# Redesigning a minibinder against GarA, mutation by mutation

The target was the glycogen accumulation regulator GarA.

Target sequence: MILKLTPLIKGSGPSILLQRPIYLVGRHRECDLRLDLPKISRRHCCLALAYDRLFIRDLGSRNGVRVNGRDVAETQLFRGDEIAIGPLIFRVEEEIPRGASPSPASASRRTSASPQGADEPPEIDLVPLDDV

Starting minibinder sequence: QPKFTEKELRELIEHNANMVYRFYKENPEEGKELFKTIFDMLIKYFGVKKKEIKKNIKKFLKKMKKEGGDVSFELEYIEKQ

Structure prediction before any mutation:
Amino acid sequence: MILKLTPLIKGSGPSILLQRPIYLVGRHRECDLRLDLPKISRRHCCLALAYDRLFIRDLGSRNGVRVNGRDVAETQLFRGDEIAIGPLIFRVEEEIPRGASPSPASASRRTSASPQGADEPPEIDLVPLDDV
Amino acid sequence: QPKFTEKELRELIEHNANMVYRFYKENPEEGKELFKTIFDMLIKYFGVKKKEIKKNIKKFLKKMKKEGGDVSFELEYIEKQ
């Protein structure tokens, strides 16, 4: 199982795959997840991914951390939770790789030649190469 | 429960120790607090034994001292744990 943070504010960036056990989150350039915005503290919070459990801990940030609208000092996160880190809002989601299983049979889904409607812009998915 | 290899755990500890040290150089109190936080999280959430953390952090701190870093606080903190 791979968890990701999906930004809910348009234009705030791509989804963030949680592939490290600990992320220091903050404005400081040395943070593992750098969020360079004025309302984000230098060391804002930590994310800890312990196997299949995800935790968030506020580090005494100025604007705090909210989970599902509530201020928290430290809590476990579950799929579907919405977290606010300063002005940024993310949803905790499970990354479902193409092929959703160890089977490689459903690996490739997209080519540049995919037929699409004339009024719809082309969509090209970046397929994670996940052989687990 | 824990599925980290010894190599993965070592890399995790070294990465975080290096990050903490860089914060320490800018603001020693901020660095000390971050160091304590990371140490606690490794034990609390990941079940890493204190001796294993101490071993890997000491190795990293010796490397930093060799490069001219001042690691007095980190060494003293570890010995108290």
């Amino acid at each position: 199982m791979i968890l990701k943070l999906t930004p809910l504010i348009k234009g705030s960036g791509p989804s963030i795959l949680l592939q490290r056990p600990i992320y220091l989150v903050g404005r400081h350039r040395e943070c593992d997840l750098r969020l360079d915005l004025p309302k984000i503290s230098r060391r804002h919070c930590c994310l800890a991914l312990a196997y299949d459990r995800l935790f968030i801990r506020d580090l005494g940030s100025r604007n705090g951390v909210r989970v599902n609208g509530r201020d928290v000092a430290e809590t476990q996160l579950f799929r579907g939770d919405e977290i606010a880190i300063g002005p940024l809002i993310f949803r905790v989601e499970e990354e479902i790789p193409r092929g959703a299983s160890p089977s490689p049979a459903s690996a490739s889904r997209r080519t540049s030649a995919s037929p699409q409607g004339a009024d719809e812009p082309p969509e090209i998915d970046l397929v994670p190469l996940d052989d687990v | 429960q824990p599925k980290f290899t010894e190599k993965e755990l070592r890399e995790l500890i070294e990465h975080n120790a290096n990050m903490v040290y860089r914060f320490y150089k800018e603001n020693p109190e901020e660095g000390k607090e971050l160091f304590k936080t990371i140490f606690d999280m490794l034990i609390k959430y990941f079940g890493v034994k204190k001796k294993e953390i101490k071993k890997n952090i000491k190795k990293f701190l010796k490397k930093m001292k060799k490069e001219g870093g001042d690691v007095s606080f980190e060494l003293e903190y570890i010995e108290k744990q």

Every structure and every effect on binding described here was predicted by computation, not measured.

## Step 1: Lys3Ile

The first mutation, Lys3Ile, was predicted to improve binding. Position 3 lay in the binder's opening loop, where lysine only grazed the target's Tyr51, and isoleucine did no more. The contacts therefore did not explain the gain, although an uncharged side chain may have suited the spot better. This variant became the parent sequence, the design on which further mutations were made.

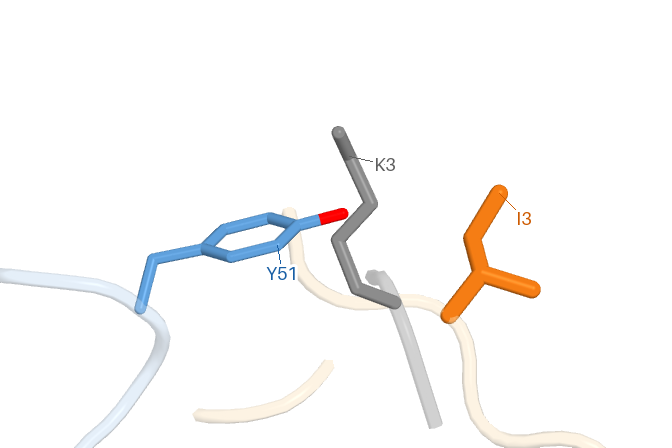
Lys3Ile beside the target's Tyr51, with the old side chain in gray, the new one in orange and the target residue in blue. Here and below, any dashes link polar atoms that lie close in one sampled model; the text counts only contacts that most of the models share.

## Step 2: Met19Asp/Thr37Glu/Lys44Arg

Together, Met19Asp/Thr37Glu/Lys44Arg were predicted to impair binding severely. In the parent sequence, Met19 on the first helix rested against GarA's Leu24. On the second helix, Thr37 met GarA's Leu59, while Lys44 formed a salt bridge with the target's Glu74, close to its positively charged Arg57.

The variant could not be placed reliably on the target. Putting carboxylates beside leucines was a plausible cause, since charged groups are costly to strip of water, but the mutations were not separated. None was kept.

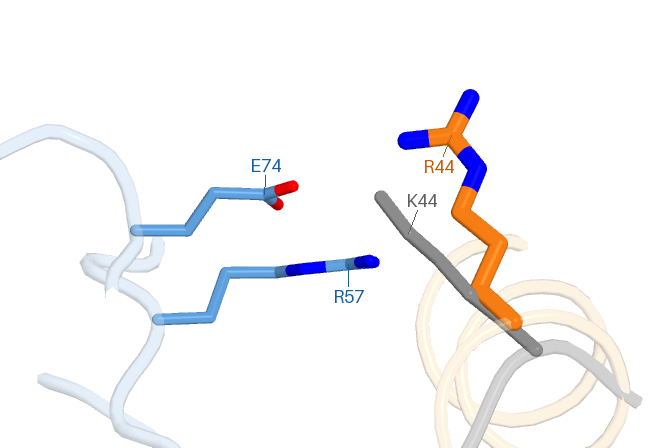
Lys44Arg with the target's Arg57 and Glu74.

## Step 3: Arg22Lys/Phe46His/Gly69Lys

Predicted binding improved with Arg22Lys/Phe46His/Gly69Lys. Phe46, on the binder's second helix, had nestled among the target's Pro21, Ile22, Ala48, Leu49 and Ala50. Histidine preserved most of that packing and formed hydrogen bonds to the backbone of Pro21 and Leu49. Its ring nitrogens offered something a phenyl ring could not, which may have helped, though this mutation was never tried alone.

Lys22 kept arginine's packing and salt bridge with the target's Glu30, and binder loop position 69 made no lasting contact either way. Meanwhile, the binder's Met41 traded GarA's Ala48 for its Arg57. All three mutations entered the parent sequence.

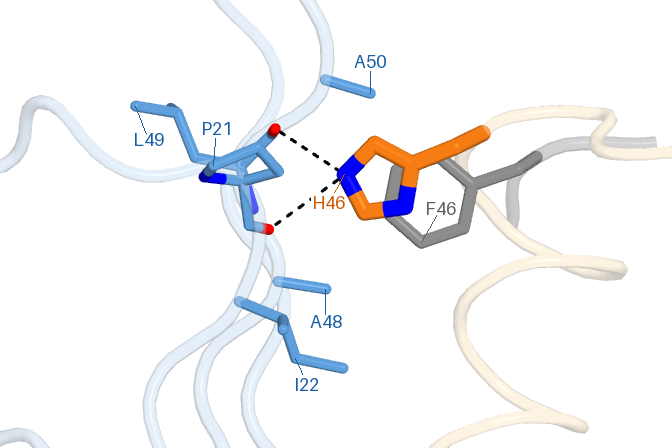
Phe46His among the target's Pro21, Ile22, Ala48, Leu49 and Ala50.

## Step 4: Tyr45Met

On its own, Tyr45Met was predicted to impair binding greatly. From the second helix, the tyrosine had lain against GarA's Ala48, Phe55 and Glu74 and hydrogen-bonded to that glutamate. With methionine, no dependable bound arrangement emerged. Methionine has neither a flat ring nor a hydroxyl, so hydrophobicity alone was apparently insufficient here, although this step could not tell which missing feature mattered more. Tyr45 stayed.

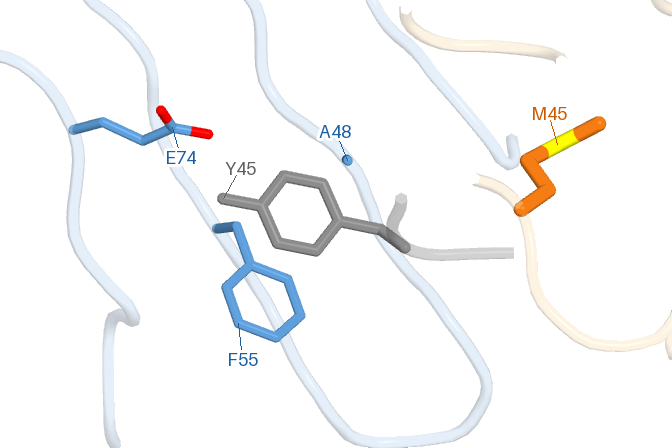
Tyr45Met laid onto the earlier design's pose, with the target's Ala48, Phe55 and Glu74.

## Step 5: Gln1His/Ile3Leu/Ile38Tyr

The combination Gln1His/Ile3Leu/Ile38Tyr was predicted to impair binding sharply. In the opening loop, His1 lost glutamine's faint touch on the target's Tyr51, whereas Leu3 held on to Tyr51 and also reached the neighboring Ala50. On the second helix, Tyr38 met GarA's Ile22, as isoleucine had.

The binder as a whole shifted, however: its Met41 regained the target's Ala48, and its Phe23 left the target's Glu30. Perhaps the bulkier tyrosine could not fit without displacing the helix. The parent sequence was retained.

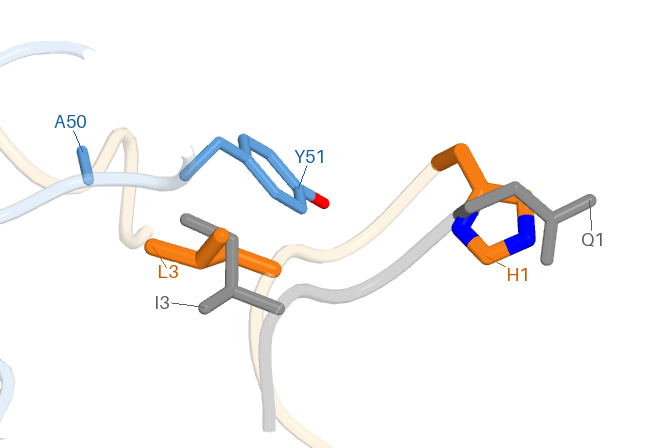
Ile3Leu and Gln1His with the target's Ala50 and Tyr51.

## Step 6: Lys62Glu

Lys62Glu left predicted binding about the same. This charge reversal fell on the third helix, where neither side chain had a steady partner on GarA, which probably explained the tolerance. The binder's His15 picked up packing against the target's Arg20 without evident benefit, and the mutation was not carried forward.

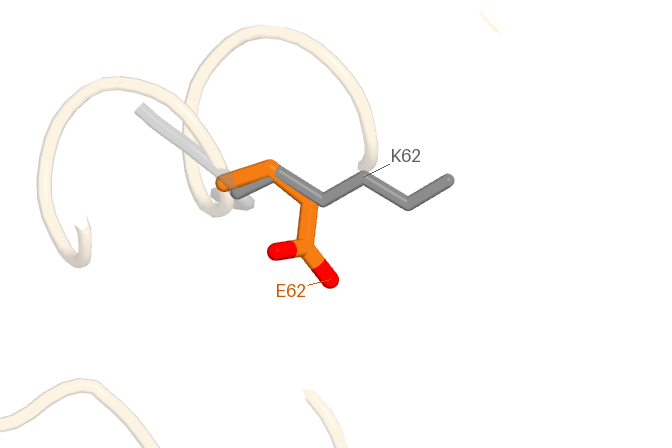
Lys62Glu, with no target residue near enough to be drawn.

## Step 7: Gln1His/Pro2Ser/Lys36Glu

With Gln1His/Pro2Ser/Lys36Glu, binding was predicted to be essentially unchanged. The binder's Gln1 and Pro2 had each brushed GarA's Tyr51, and their replacements made no persistent contact. Position 36, on the second helix, engaged the target neither before nor after. Those light touches at the tip of the chain thus seemed dispensable, and the parent sequence stood.

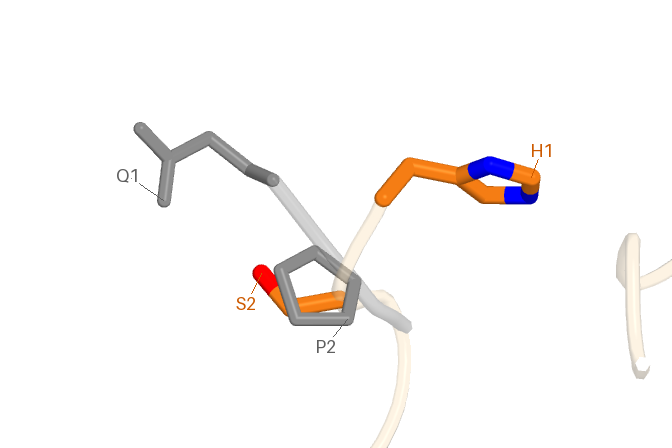
Gln1His and Pro2Ser, with the old binder laid onto the new pose and no target residue close enough to show.

## Step 8: Ile3Leu

Tried alone, Ile3Leu made no appreciable difference to predicted binding. Isoleucine had by now settled against the target's Tyr51, and leucine added the adjacent Ala50, so touching more of the target did not automatically make a better design. Ile3 remained.

This also shed light on step 5. With Ile3Leu tolerated here and Gln1His tolerated in step 7, suspicion fell on Ile38Tyr, although an effect of the combination remained possible.

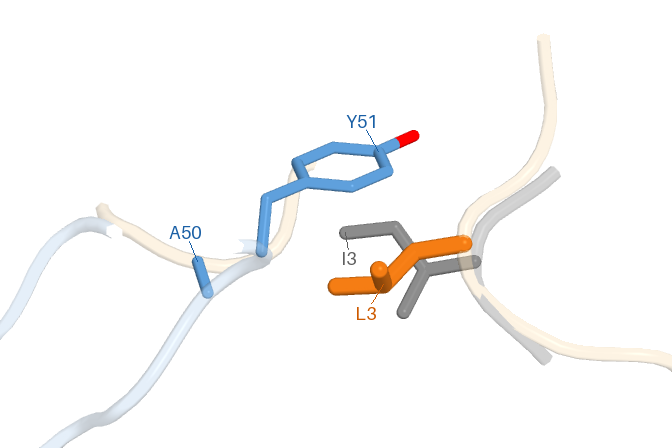
Ile3Leu beside the target's Ala50 and Tyr51.

## Step 9: Ile3Pro/Lys22Arg/Phe35Leu

Predicted binding held roughly level under Ile3Pro/Lys22Arg/Phe35Leu. Pro3 gave up the packing against GarA's Tyr51. Arg22 still leaned on the target's Glu30 but lacked the salt bridge, and position 35 on the second helix had no steady contact in either form.

Unless opposing effects cancelled, neither lost interaction was essential. That hinted that step 1 had owed more to removing lysine than to anything special about isoleucine. These mutations were set aside.

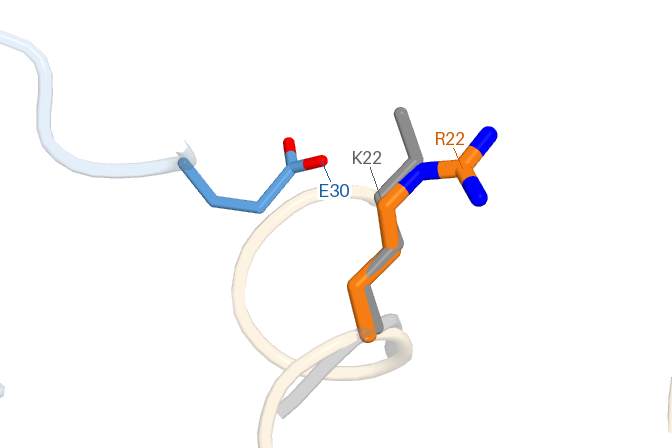
Lys22Arg next to the target's Glu30.

## Step 10: Glu11Arg/Phe23Ile/Asp40Phe

Glu11Arg/Phe23Ile/Asp40Phe was predicted to impair binding heavily. Phe23, on the first helix, had spanned the target's Leu24, His28, Glu30 and Arg43, whereas the smaller isoleucine reached only His28 and Glu30. The other mutations added interactions: Arg11 formed a salt bridge with GarA's Asp130, and Phe40 lay against its Arg57, which aspartate had only skimmed.

Along the second helix, though, Thr37 lost the target's Leu59 and Met41 lost its Arg57. The new contacts apparently could not make up for the missing ring, the disturbed helix packing, or both. The variant was dropped.

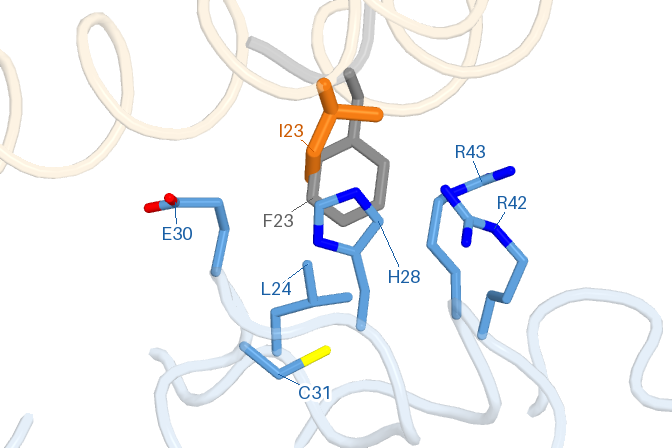
Phe23Ile with the target's Leu24, His28, Glu30, Cys31, Arg42 and Arg43.

## Step 11: Met19Ile

The single mutation Met19Ile was predicted to leave binding much as it was. Methionine had packed against GarA's Leu24 and Glu30. The shorter, branched isoleucine made only glancing contact with those residues and the nearby Asp32, and the binder's Phe23 slipped off the target's Glu30. Close packing at position 19 therefore appeared optional, at least with a nonpolar replacement. The parent sequence did not change.

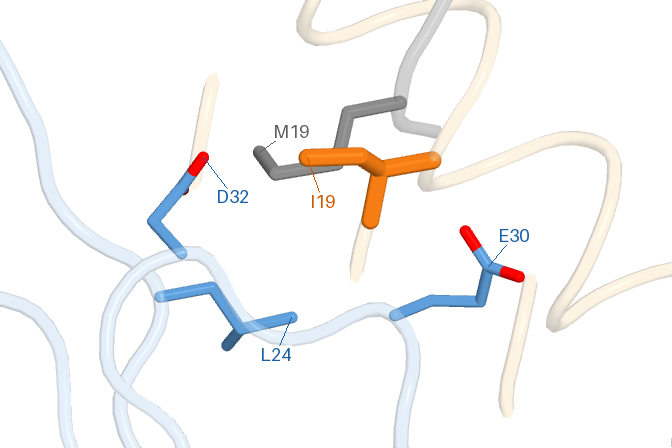
Met19Ile near the target's Leu24, Glu30 and Asp32.

## Step 12: Glu11Asp

For Glu11Asp, the prediction was little or no change in binding. The mutation shortened a side chain on the first helix while preserving its negative charge. Neither version held a steady contact with GarA, so there was presumably little to gain or lose. Glu11 was kept.

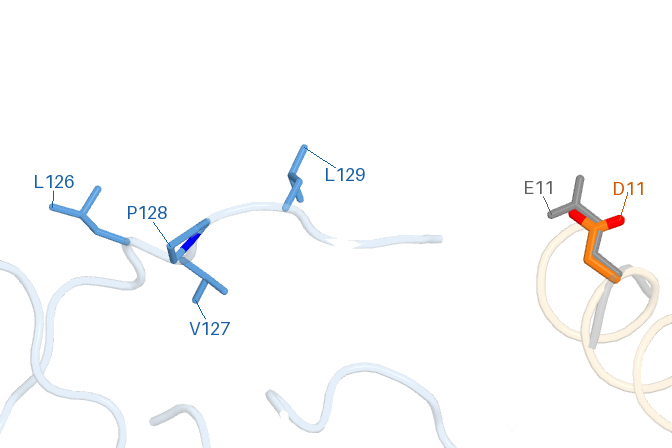
Glu11Asp with the target's Leu126, Val127, Pro128 and Leu129.

## Step 13: Lys22Met/Glu30Arg/Lys59Arg

Introducing Lys22Met/Glu30Arg/Lys59Arg was predicted to impair binding substantially. The binder's own Glu30, on the second helix, had formed a salt bridge with GarA's Arg42 and rested against its Arg43. Arginine kept the packing but broke the bridge and brought positive charge close to Arg43.

Met22 still touched the target's Glu30 but could not pair with its charge, and position 59 on the third helix stayed out of contact. Repulsion at the target's arginines was a likely contributor, though it could not be disentangled from the other changes. All three were discarded.

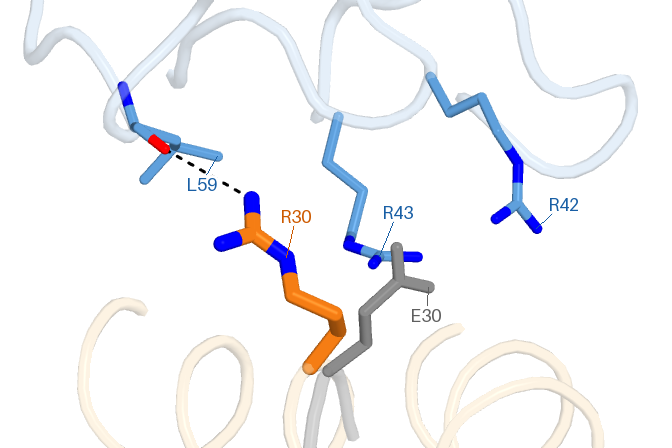
The binder's Glu30Arg with the target's Arg42, Arg43 and Leu59.

## Step 14: Phe4Leu/Phe23Tyr/Glu33Arg

Next came Phe4Leu/Phe23Tyr/Glu33Arg, which was predicted to impair binding by a wide margin. In the parent sequence, Phe4 in the opening loop met GarA's Pro21, Phe23 covered the target patch around Leu24 and His28, and Glu33 on the second helix paired with the target's Arg43.

The variant's placement was too uncertain to yield new contacts. Another acid had become an arginine near Arg43, suggesting repulsion again, but the added hydroxyl at 23 or the lost ring at 4 could also have been responsible. The parent sequence stayed in place.

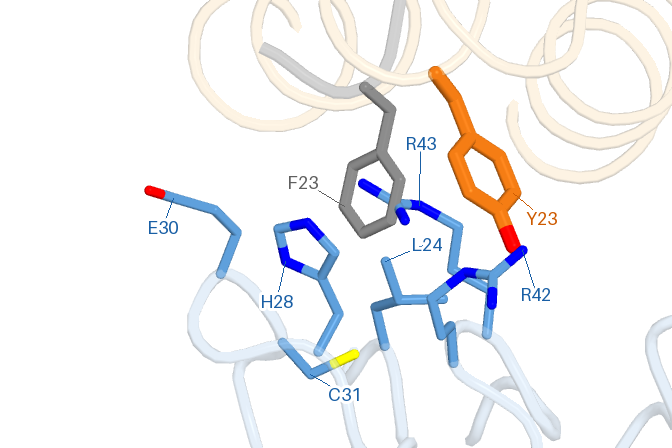
Phe23Tyr with the target's Leu24, His28, Glu30, Cys31, Arg42 and Arg43.

## Step 15: Glu30Asp/Leu34Asp/Met41Glu

Three mutations on the second helix, Glu30Asp/Leu34Asp/Met41Glu, were predicted to impair binding drastically. The binder's Glu30 had paired with GarA's Arg42, Leu34 had packed against the target's Leu24 and Arg43, and Met41 against its Cys46 and Arg57. No trustworthy complex was obtained afterwards.

With those arginines nearby, extra acids might have looked attractive. But leucine and methionine supplied nonpolar surface that carboxylates probably could not replace, and the shorter Asp30 may have struggled to reach its partner. None of the three was adopted.

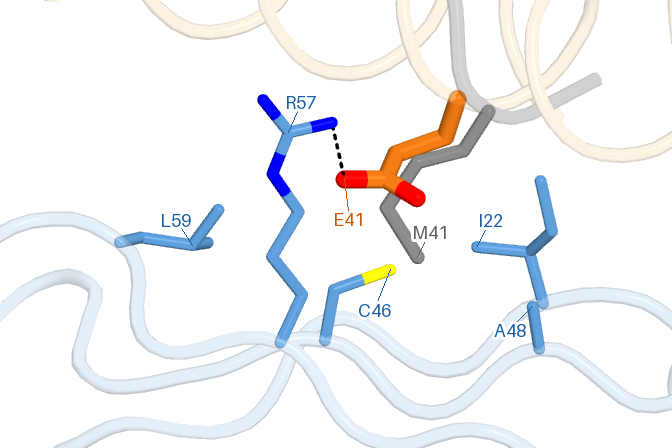
Met41Glu with the target's Ile22, Cys46, Ala48, Arg57 and Leu59.

## Step 16: Lys7Phe/His15Phe/Leu42Phe

Lys7Phe/His15Phe/Leu42Phe strongly impaired predicted binding. On the first helix, Lys7 had no steady partner, while His15 hydrogen-bonded to GarA's Asp32. On the second, Leu42 sat against the target's Ile22.

The variant found no well-defined position on GarA, leaving the cause open. Phenylalanine at 15 could not supply the hydrogen bond, and at 42 it may have crowded the target's Ile22, as suspected for Tyr38 in step 5. The parent sequence was left as it was.

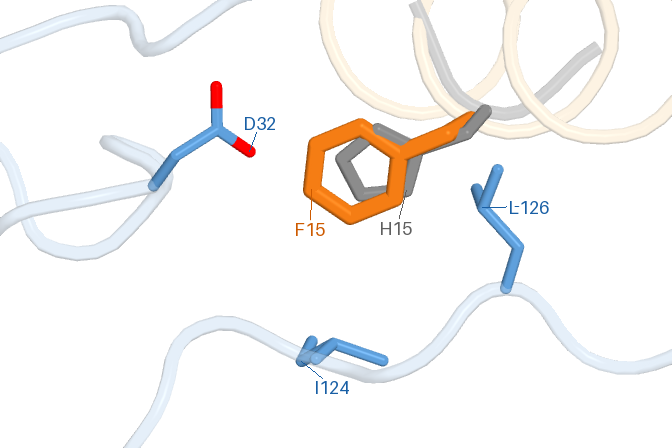
His15Phe laid onto the earlier design's pose, with the target's Asp32, Ile124 and Leu126.

## Step 17: Gln1His/Met19Ile/Glu74Met

In combination, Gln1His/Met19Ile/Glu74Met were predicted to improve binding. Where glutamine had merely brushed GarA's Tyr51, His1 formed hydrogen bonds with it, including through the backbone. Ile19 again lightly touched the target's Leu24, Glu30 and Asp32. The binder's position 74, on the fourth helix, made no steady contact before or after. Elsewhere, Met41 regained GarA's Ala48, while Phe23 and His46 lost their packing against its Glu30 and Leu49, respectively.

The new hydrogen bonds offered a tempting explanation, but His1 had not made them in steps 5 or 7, and Met19Ile alone had been neutral. With Glu74Met never isolated, the gain could be assigned only to the set, which was carried forward.

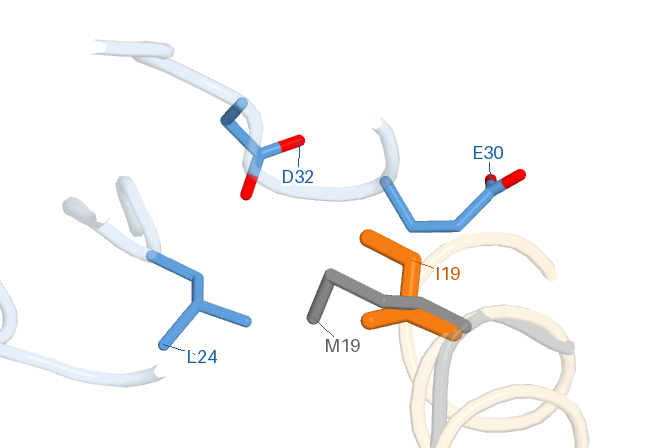
Met19Ile with the target's Leu24, Glu30 and Asp32.

## Gln1His/Lys3Ile/Met19Ile/Arg22Lys/Phe46His/Gly69Lys/Glu74Met together

The best design combined the mutations of steps 1, 3 and 17, and was predicted to bind far better than the starting minibinder, with a confidently modelled interface.

Final sequence: HPIFTEKELRELIEHNANIVYKFYKENPEEGKELFKTIFDMLIKYHGVKKKEIKKNIKKFLKKMKKEGKDVSFMLEYIEKQ

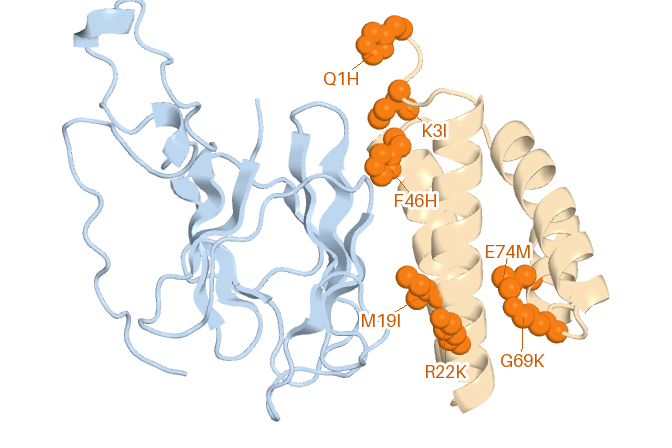
The whole final complex, with GarA in pale blue, the binder in pale orange and the side chains that differ from the start as orange spheres.

## What GarA wanted from a binder

The predictions favored an interface carried by the binder's first two helices. The clearest requirement was Tyr45, with its ring against GarA's Ala48 and Phe55 and a hydrogen bond to the target's Glu74. Other preferences were inferred largely from grouped mutations. They pointed to phenylalanine at 23 against the target's Leu24, His28 and Arg43, and to hydrogen-bonding side chains at 46, for the backbone of GarA's Pro21 and Leu49, and at 15, for its Arg20 and Asp32.

Around these, the favored designs kept nonpolar side chains of moderate size at binder positions 34, 38, 41 and 42, methionine or isoleucine at 19, and threonine at 37. The binder's Glu26 and Glu30 paired with GarA's Arg42, and Asp40 with its Arg57, while Lys22 and Lys44 met the target's Glu30 and Glu74. In the opening loop, Phe4 rested on GarA's Pro21, and the first three positions were forgiving, with isoleucine preferred over lysine at 3.

The predictions argued against giving up Tyr45 and, less directly, against altering Phe23, placing acids at packing positions, adding bulky rings beside the target's Ile22, or presenting positive charge to its Arg42 and Arg43.